A cysteine on a loop, the first of a Cys-Ala-His-Cys motif, was the most distinctive residue of the binding site on this target, a heavy metal transporter from Hyphomicrobiales (possibly a single domain of it).

Target sequence: MKRKENPMTTTTFTVPDMTCAHCEKTIRGAVSDALPGADVTIDLAAHSVTIDGDAAKAEEAMREAGYSPERAG

Starting minibinder, 88 residues long: SDEEAERIAEEIFEDFLRNRREEYEREIERAKSREEAREVANKAAKILVEELKRKRPELSEKTLADVYNILKSFLHMFVKKIMRALAQ

Predicted starting complex, target first:
Amino acid sequence: MKRKENPMTTTTFTVPDMTCAHCEKTIRGAVSDALPGADVTIDLAAHSVTIDGDAAKAEEAMREAGYSPERAG
Amino acid sequence: SDEEAERIAEEIFEDFLRNRREEYEREIERAKSREEAREVANKAAKILVEELKRKRPELSEKTLADVYNILKSFLHMFVKKIMRALAQ
Repeated sequence: MKRKENPMTTTTFTVPDMTCAHCEKTIRGAVSDALPGADVTIDLAAHSVTIDGDAAKAEEAMREAGYSPERAG
Repeated sequence: SDEEAERIAEEIFEDFLRNRREEYEREIERAKSREEAREVANKAAKILVEELKRKRPELSEKTLADVYNILKSFLHMFVKKIMRALAQ
């Protein structure tokens, strides 16, 4: 199999510097720009961002927006 | 509060664009990589928050941290805008 049969995977990032509502809005916008149509779920209290899509693109988008995402395990 | 930190960050960023925009753009244009450009943005955010802390010592560490993270996002999004303009 050269290609994963299900390229849409759910990845959760911890983003410690996402500390306020503006930060959440910025991250949602950046990821939506990079991954049009991807589901983005953000839990600000937990500092988590869950993406249904290309995790590497989402990670780079958050870094381009100035945030420090790490895979949640 | 979140709203207070956002308002402070917006005021600082607007003042930054009025007074330091061209210098910031030149530093980004001289950057040899995206990582170097991001470092310019991070340094700018840190300087602005250090100035804020000096001018407003009554602000809590939480508010200062929130302002810093918001300013980082503003400055990084501006880097993206500049880099797109240069590529076109």

All structures and binding effects described here were computed, and none was measured.

In the starting model, binder helix 3 supplied most of the interface, lying across the target's loop from Asp17 to Cys20, its His22, and its stretch from Ala65 to Tyr67. Binder helix 1 met target Cys20 and His22, while helix 2 faced the acidic target residues Glu60 and Glu64. Each design mutated the best binder so far, called the parent sequence.

## Design 1: Positions 34 and 84

Mutating arginine 34 to aspartate and arginine 84 to isoleucine left predicted affinity about the same. On binder helix 2, Arg34 had formed a salt bridge with target Glu64, whereas Asp34 had no steady partner, and binder Arg38 also lost its bridge to target Glu60. Binder Lys80 paired with Glu64 instead, which may have compensated. Position 84, on helix 3, made no lasting contact in either form. The parent sequence was kept.

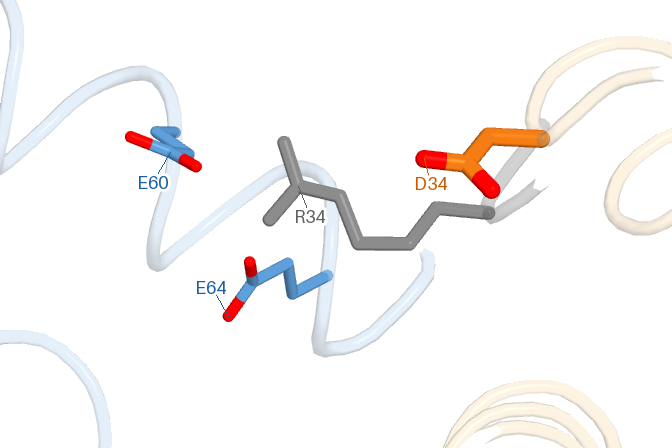
Arginine 34 to aspartate, with the old side chain in gray, the new one in orange, and target Glu60 and Glu64 in blue. In every panel, a dashed line is a polar contact in that particular model; a bond that most other predictions lack is treated as absent in the text.

## Design 2: Position 69

Asparagine 69 to tyrosine was disfavored by the calculation. Asn69, on binder helix 3, had rested against target Asp17, and the mutant could not be placed reliably on the target. A large aromatic ring may have been too bulky so close to the loop.

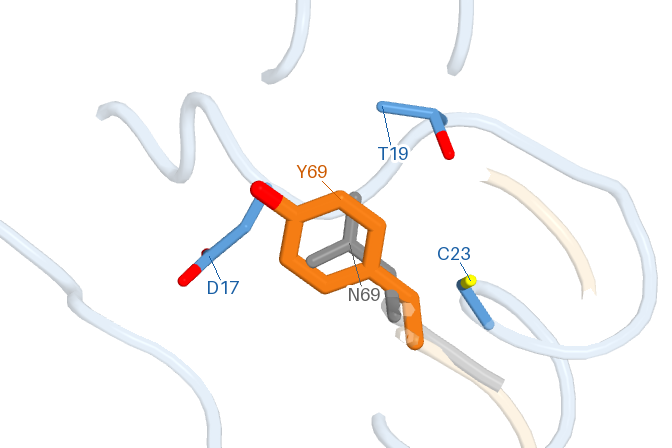
Asparagine 69 to tyrosine, with target Asp17, Thr19 and Cys23.

## Design 3: Position 26

Arginine 26 to glutamate came out level with the parent sequence in the prediction and was not kept. Neither side chain on binder helix 1 held a contact with the target, which probably explained why reversing the charge mattered so little. Binder Lys80 again paired with target Glu64, without evident benefit.

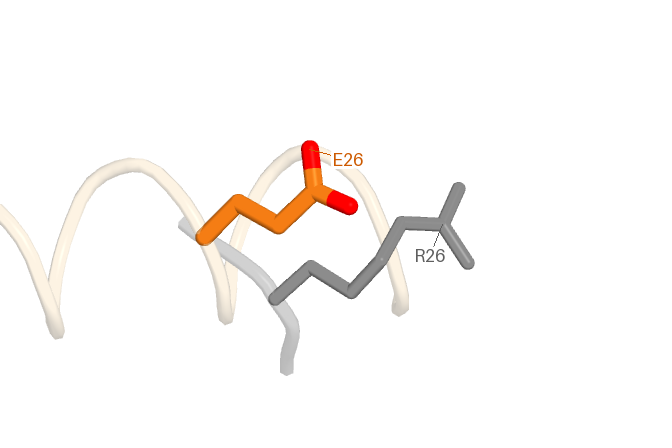
Arginine 26 to glutamate, with no target residue near enough to draw.

## Design 4: Positions 38 and 66

With arginine 38 to methionine and aspartate 66 to leucine, predicted affinity fell. Arg38, on binder helix 2, had formed a salt bridge with target Glu60, and Asp66, on binder helix 3, had hydrogen-bonded to target Thr19. Hydrophobic side chains could supply neither interaction, and no dependable arrangement of the complex emerged. The share of each mutation could not be separated.

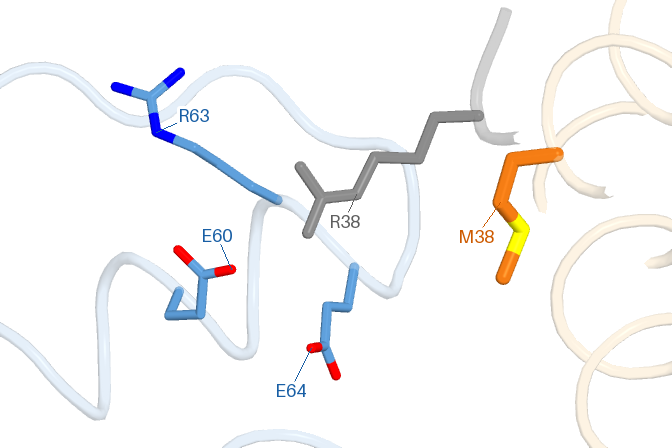
Arginine 38 to methionine, with target Glu60, Arg63 and Glu64.

## Design 5: Position 84

Arginine 84 to proline was neither favored nor disfavored by the calculation. Neither residue engaged the target, although binder Arg34 lost its bridge to target Glu64. Proline usually disrupts a helix, but it may have been tolerated this near the end of helix 3. The starting binder remained the parent sequence.

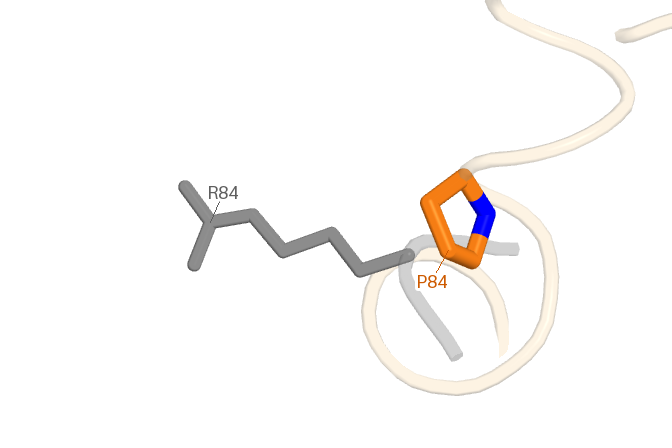
Arginine 84 to proline, with the old binder laid onto the new pose and no target residue close enough to show.

## Design 6: Position 65

Alanine 65 to isoleucine came out ahead in the prediction and entered the parent sequence. Ala65, on binder helix 3, had made no steady contact, while the larger, branched isoleucine just grazed target Thr19. Binder Lys80 also gained a salt bridge to target Glu64, but that bridge had appeared in neutral designs too. Extra nonpolar surface beside the loop may have helped, though so light a touch was only a partial explanation.

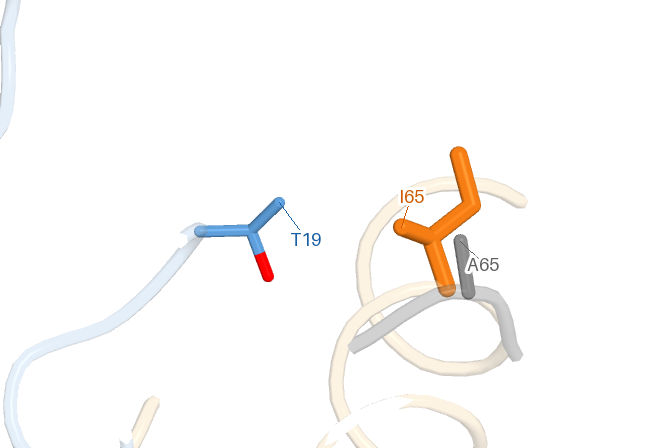
Alanine 65 to isoleucine, beside target Thr19.

## Design 7: Positions 14 and 57

Glutamate 14 to arginine, together with proline 57 to glycine, was far superior by the score, and both mutations were carried forward. Neither binder position, 14 on helix 1 or 57 in a loop, contacted the target steadily before or after. Elsewhere, binder Met77 began to pack against target Thr26. A flexible glycine ahead of helix 3 might have let that helix settle differently, but neither mutation was tested alone.

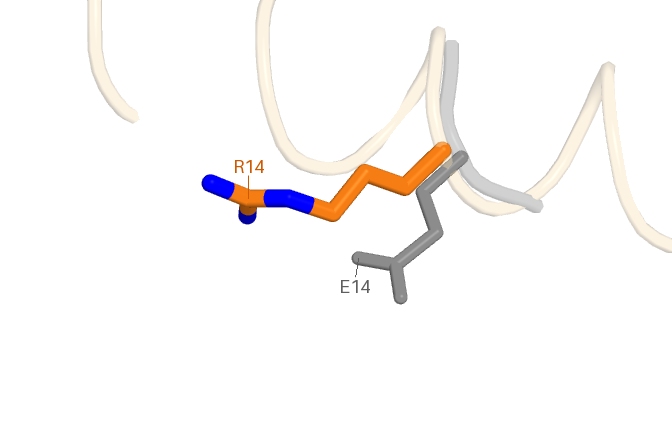
Glutamate 14 to arginine, with no target residue within drawing range.

## Design 8: Positions 30 and 76

Arginine 30 to lysine and histidine 76 to tyrosine came out far behind in the prediction. Binder position 30, on helix 1, stayed out of contact. On helix 3, His76 had lain against target Gly66, and the larger tyrosine reached target Glu64 as well.

Binder Arg38 traded its bridge to target Glu60 for backbone hydrogen bonds to target Arg63 and Gly66, while binder Asn69 and Lys72 lost their bonds to the backbone of target Asp17 and Gly66, respectively. The new contacts apparently did not repay those they displaced.

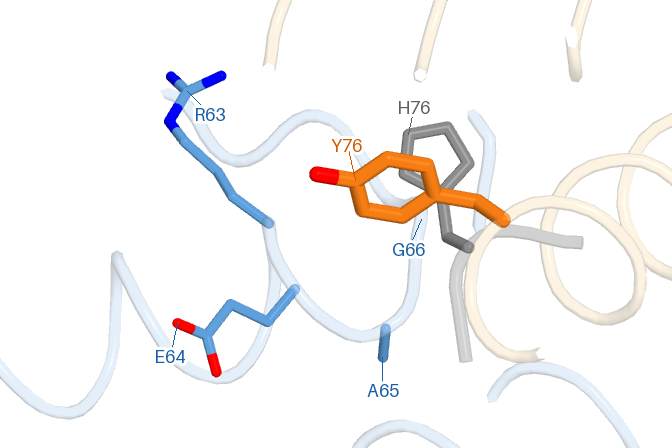
Histidine 76 to tyrosine, with target Arg63, Glu64, Ala65 and Gly66.

## Design 9: Position 73

Serine 73 to histidine was strongly disfavored by the calculation. In the middle of binder helix 3, Ser73 had hydrogen-bonded to the backbone of target Ala65 and sat against target Tyr67. Histidine kept the bond but leaned on target Thr26 instead of Tyr67, and binder Met77 lost its own contact with Thr26. The ring seemed to crowd a space suited to a small residue.

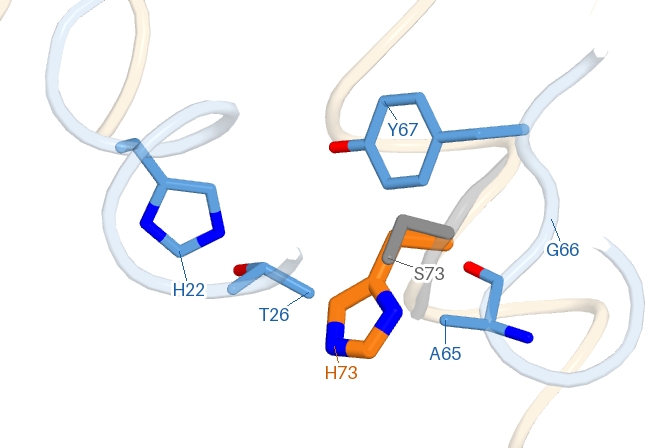
Serine 73 to histidine, among target His22, Thr26, Ala65, Gly66 and Tyr67.

## Design 10: Position 77

On changing methionine 77 to glutamine, predicted affinity fell sharply. Met77, on binder helix 3, had packed against target Thr26, which glutamine only brushed. Binder Ser73 also lost its bond to the backbone of target Ala65. Although similar in length, the polar amide was probably a poorer partner for the threonine's methyl group than the nonpolar methionine.

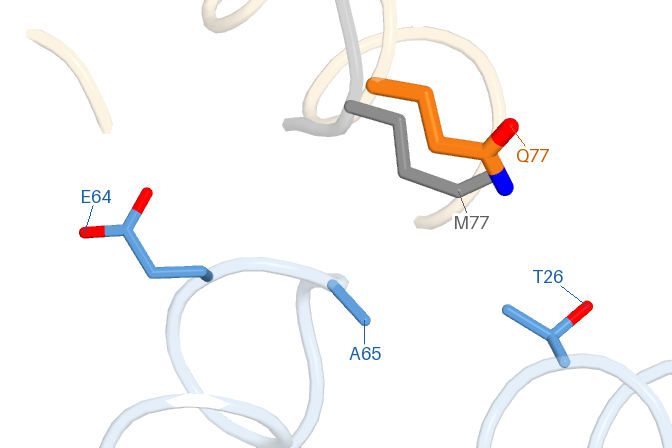
Methionine 77 to glutamine, with target Thr26, Glu64 and Ala65.

## Design 11: Position 2

Aspartate 2 to valine proved far inferior by the score. At the start of binder helix 1, Asp2 had touched target Cys20 and hydrogen-bonded to the backbone of target Ala21. Valine retained only the Cys20 contact, and binder Met77 came away from target Thr26. Backbone amides at the start of a helix, where Ala21 lay, often need an acceptor, and valine's side chain offered none.

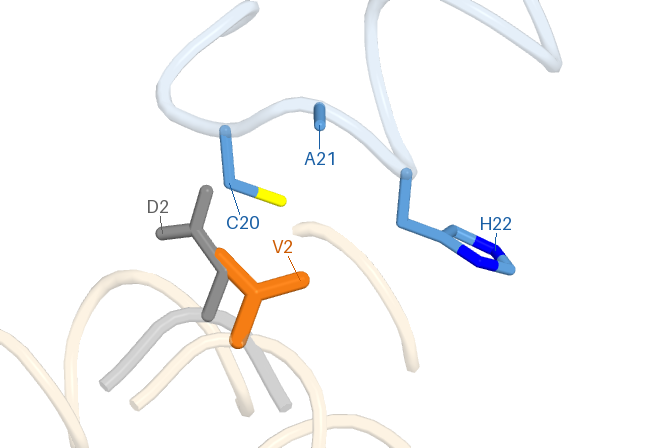
Aspartate 2 to valine, with target Cys20, Ala21 and His22.

## Design 12: Position 34

Arginine 34 to glutamate was heavily disfavored by the calculation. In this parent sequence, binder Arg34 bridged to target Glu60 and Glu64, and glutamate instead put a negative charge close to Glu60. Repulsion was a plausible cause. Aspartate had been tolerated here in design 1, but it was shorter, came with another mutation, and replaced an arginine that paired with Glu64 alone.

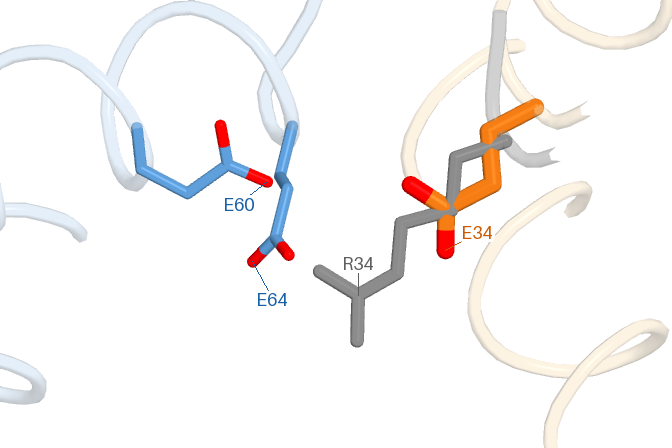
Arginine 34 to glutamate, with target Glu60 and Glu64.

## Design 13: Position 2

Aspartate 2 to glutamate came out behind in the prediction. Binder Glu2 preserved both the packing on target Cys20 and the bond to the backbone of target Ala21, so the contacts did not explain the loss. The setback was smaller than with valine, consistent with a preference for a carboxylate, ideally on the shorter side chain.

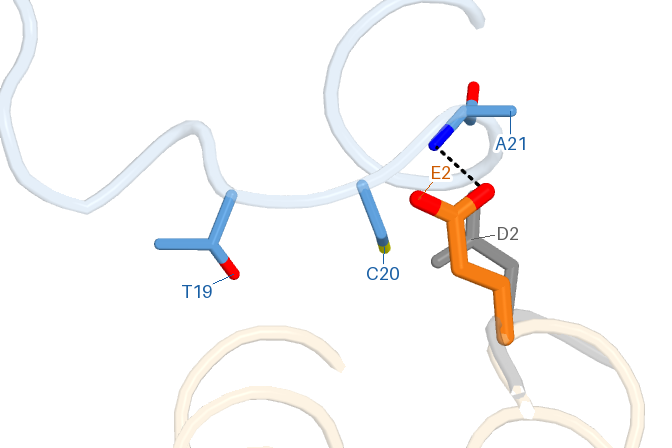
Aspartate 2 to glutamate, with target Thr19, Cys20 and Ala21.

## Design 14: Position 66

After mutation of aspartate 66 to serine, predicted affinity fell steeply. Binder Asp66 had hydrogen-bonded to target Thr19 and rested on target Cys20, and with serine the binder's position became uncertain. Serine can form hydrogen bonds, but it may have lacked the reach or charge needed here. The leucine in design 4 had likewise removed this carboxylate.

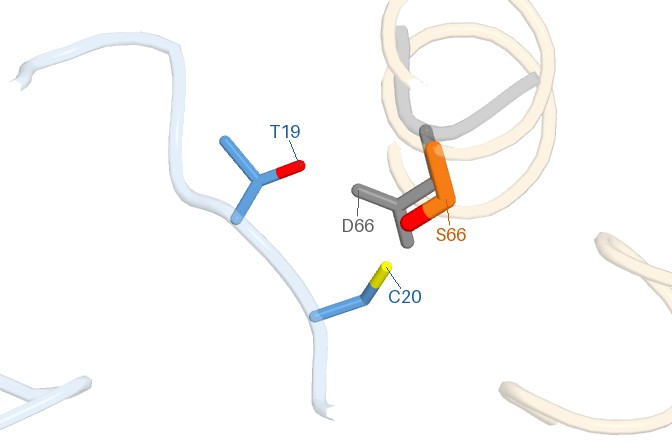
Aspartate 66 to serine, beside target Thr19 and Cys20.

## Design 15: Position 34

Arginine 34 to lysine was favored by the calculation and joined the parent sequence. Where binder Arg34 had bridged to target Glu60 and Glu64, lysine paired with Glu60 alone. Binder Arg38 gained packing against target Arg63, as did binder Met77 against target Ala65. The slimmer side chain kept the positive charge and may have let the surrounding interface fit more closely.

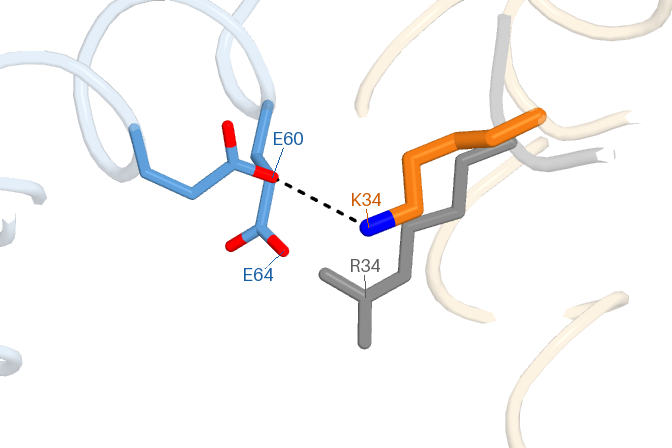
Arginine 34 to lysine, with target Glu60 and Glu64.

## Design 16: Positions 69 and 80

Asparagine 69 to phenylalanine, combined with lysine 80 to arginine, was far inferior by the score. On binder helix 3, Asn69 had hydrogen-bonded to target Thr19 and the backbone of target Asp17, while binder Lys80 had packed and paired with target Glu64. The mutant gave no trustworthy model of the complex. This echoed the aromatic substitution in design 2, although a cost from Arg80 could not be excluded.

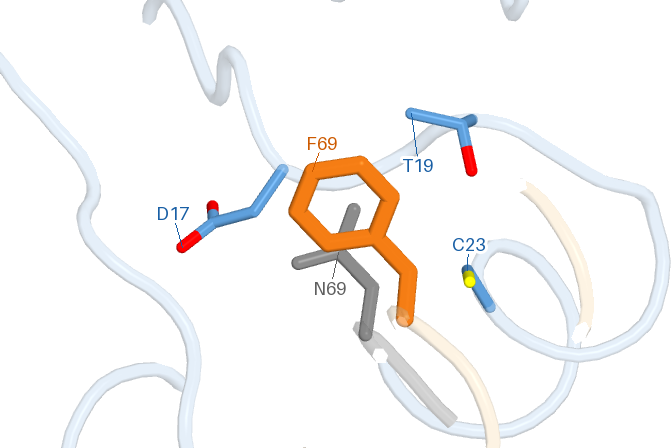
Asparagine 69 to phenylalanine, with target Asp17, Thr19 and Cys23.

## Design 17: Position 38

Arginine 38 to lysine came out far behind in the prediction. Binder Arg38 had bridged to target Glu60 and lain against target Arg63, whereas lysine only skimmed these residues and Glu64. Packing was also lost between binder Met77 and target Ala65, and between binder Lys80 and target Glu64. Unlike position 34, this site seemed to need arginine's reach and broad guanidinium group.

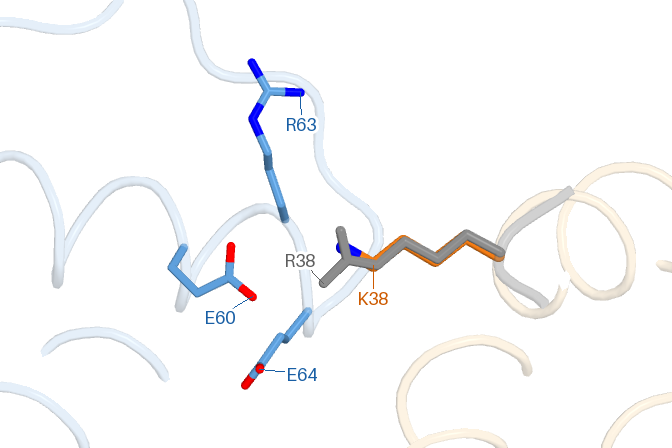
Arginine 38 to lysine, with target Glu60, Arg63 and Glu64.

## Design 18: Position 76

Histidine 76 to tyrosine, now on its own, was strongly disfavored by the calculation. Tyrosine again added target Glu64 to the contact with Gly66. Binder Lys34 gained a bridge to Glu64 and binder Lys72 packed on target Asp17, but binder Arg38 let go of target Glu60 and Arg63, and binder Asn69 lost its bond to the Asp17 backbone. As in design 8, the larger ring appeared to unsettle contacts well beyond its own.

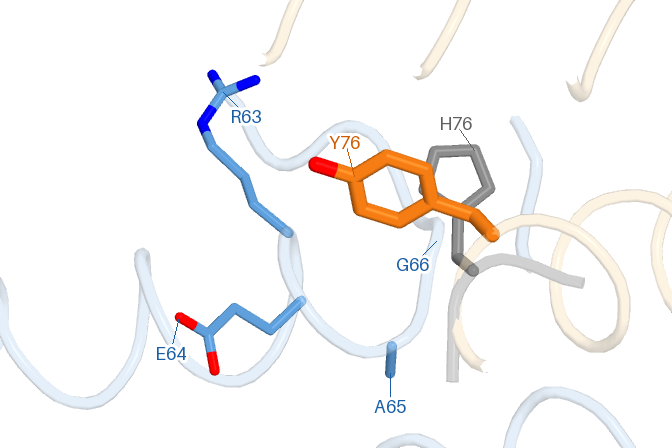
Histidine 76 to tyrosine, with target Arg63, Glu64, Ala65 and Gly66.

## What the target wanted

The best binder was design 15, far superior to the start by the score and with a confidently predicted interface. It carried glutamate 14 to arginine, arginine 34 to lysine, proline 57 to glycine and alanine 65 to isoleucine.

Final sequence: SDEEAERIAEEIFRDFLRNRREEYEREIERAKSKEEAREVANKAAKILVEELKRKRGELSEKTLIDVYNILKSFLHMFVKKIMRALAQ

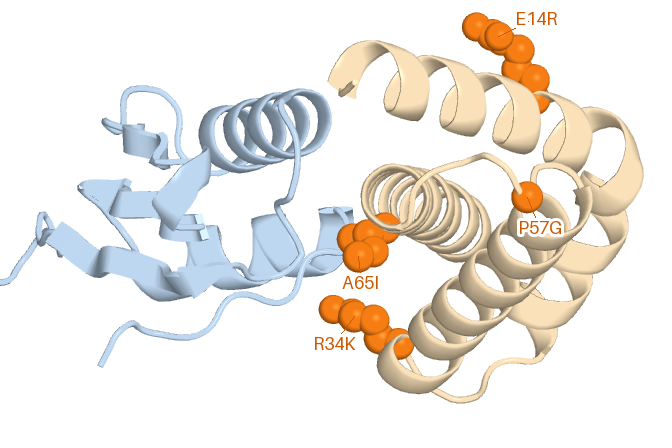
The final complex, with the target in pale blue, the binder in pale orange, and side chains that differ from the start as orange spheres.

Around the target's cysteine loop, the predictions favored compact hydrogen-bonding side chains on the binder: Asp2 for the backbone of target Ala21, Asp66 for target Thr19, and Asn69 for target Asp17 and Thr19, with isoleucine nearby at binder position 65. Further along binder helix 3, they preferred a small Ser73, a nonpolar Met77 against target Thr26 and Ala65, and histidine over tyrosine at 76. Opposite the target's acidic patch, they favored positive charge, specifically lysine at 34 and arginine at 38.

Binder Glu6, Ile70 and Phe74 surrounded target His22, and binder Lys72 and Lys80 paired with target Asp17 and Glu64, respectively, though none was tested individually. Away from the interface, binder Arg14 and Gly57 were favored as a pair. The predictions argued against larger rings at binder positions 69, 73 and 76, glutamate at 34, glutamine at 77, and replacing Asp2, Arg38 or Asp66, even with other polar residues.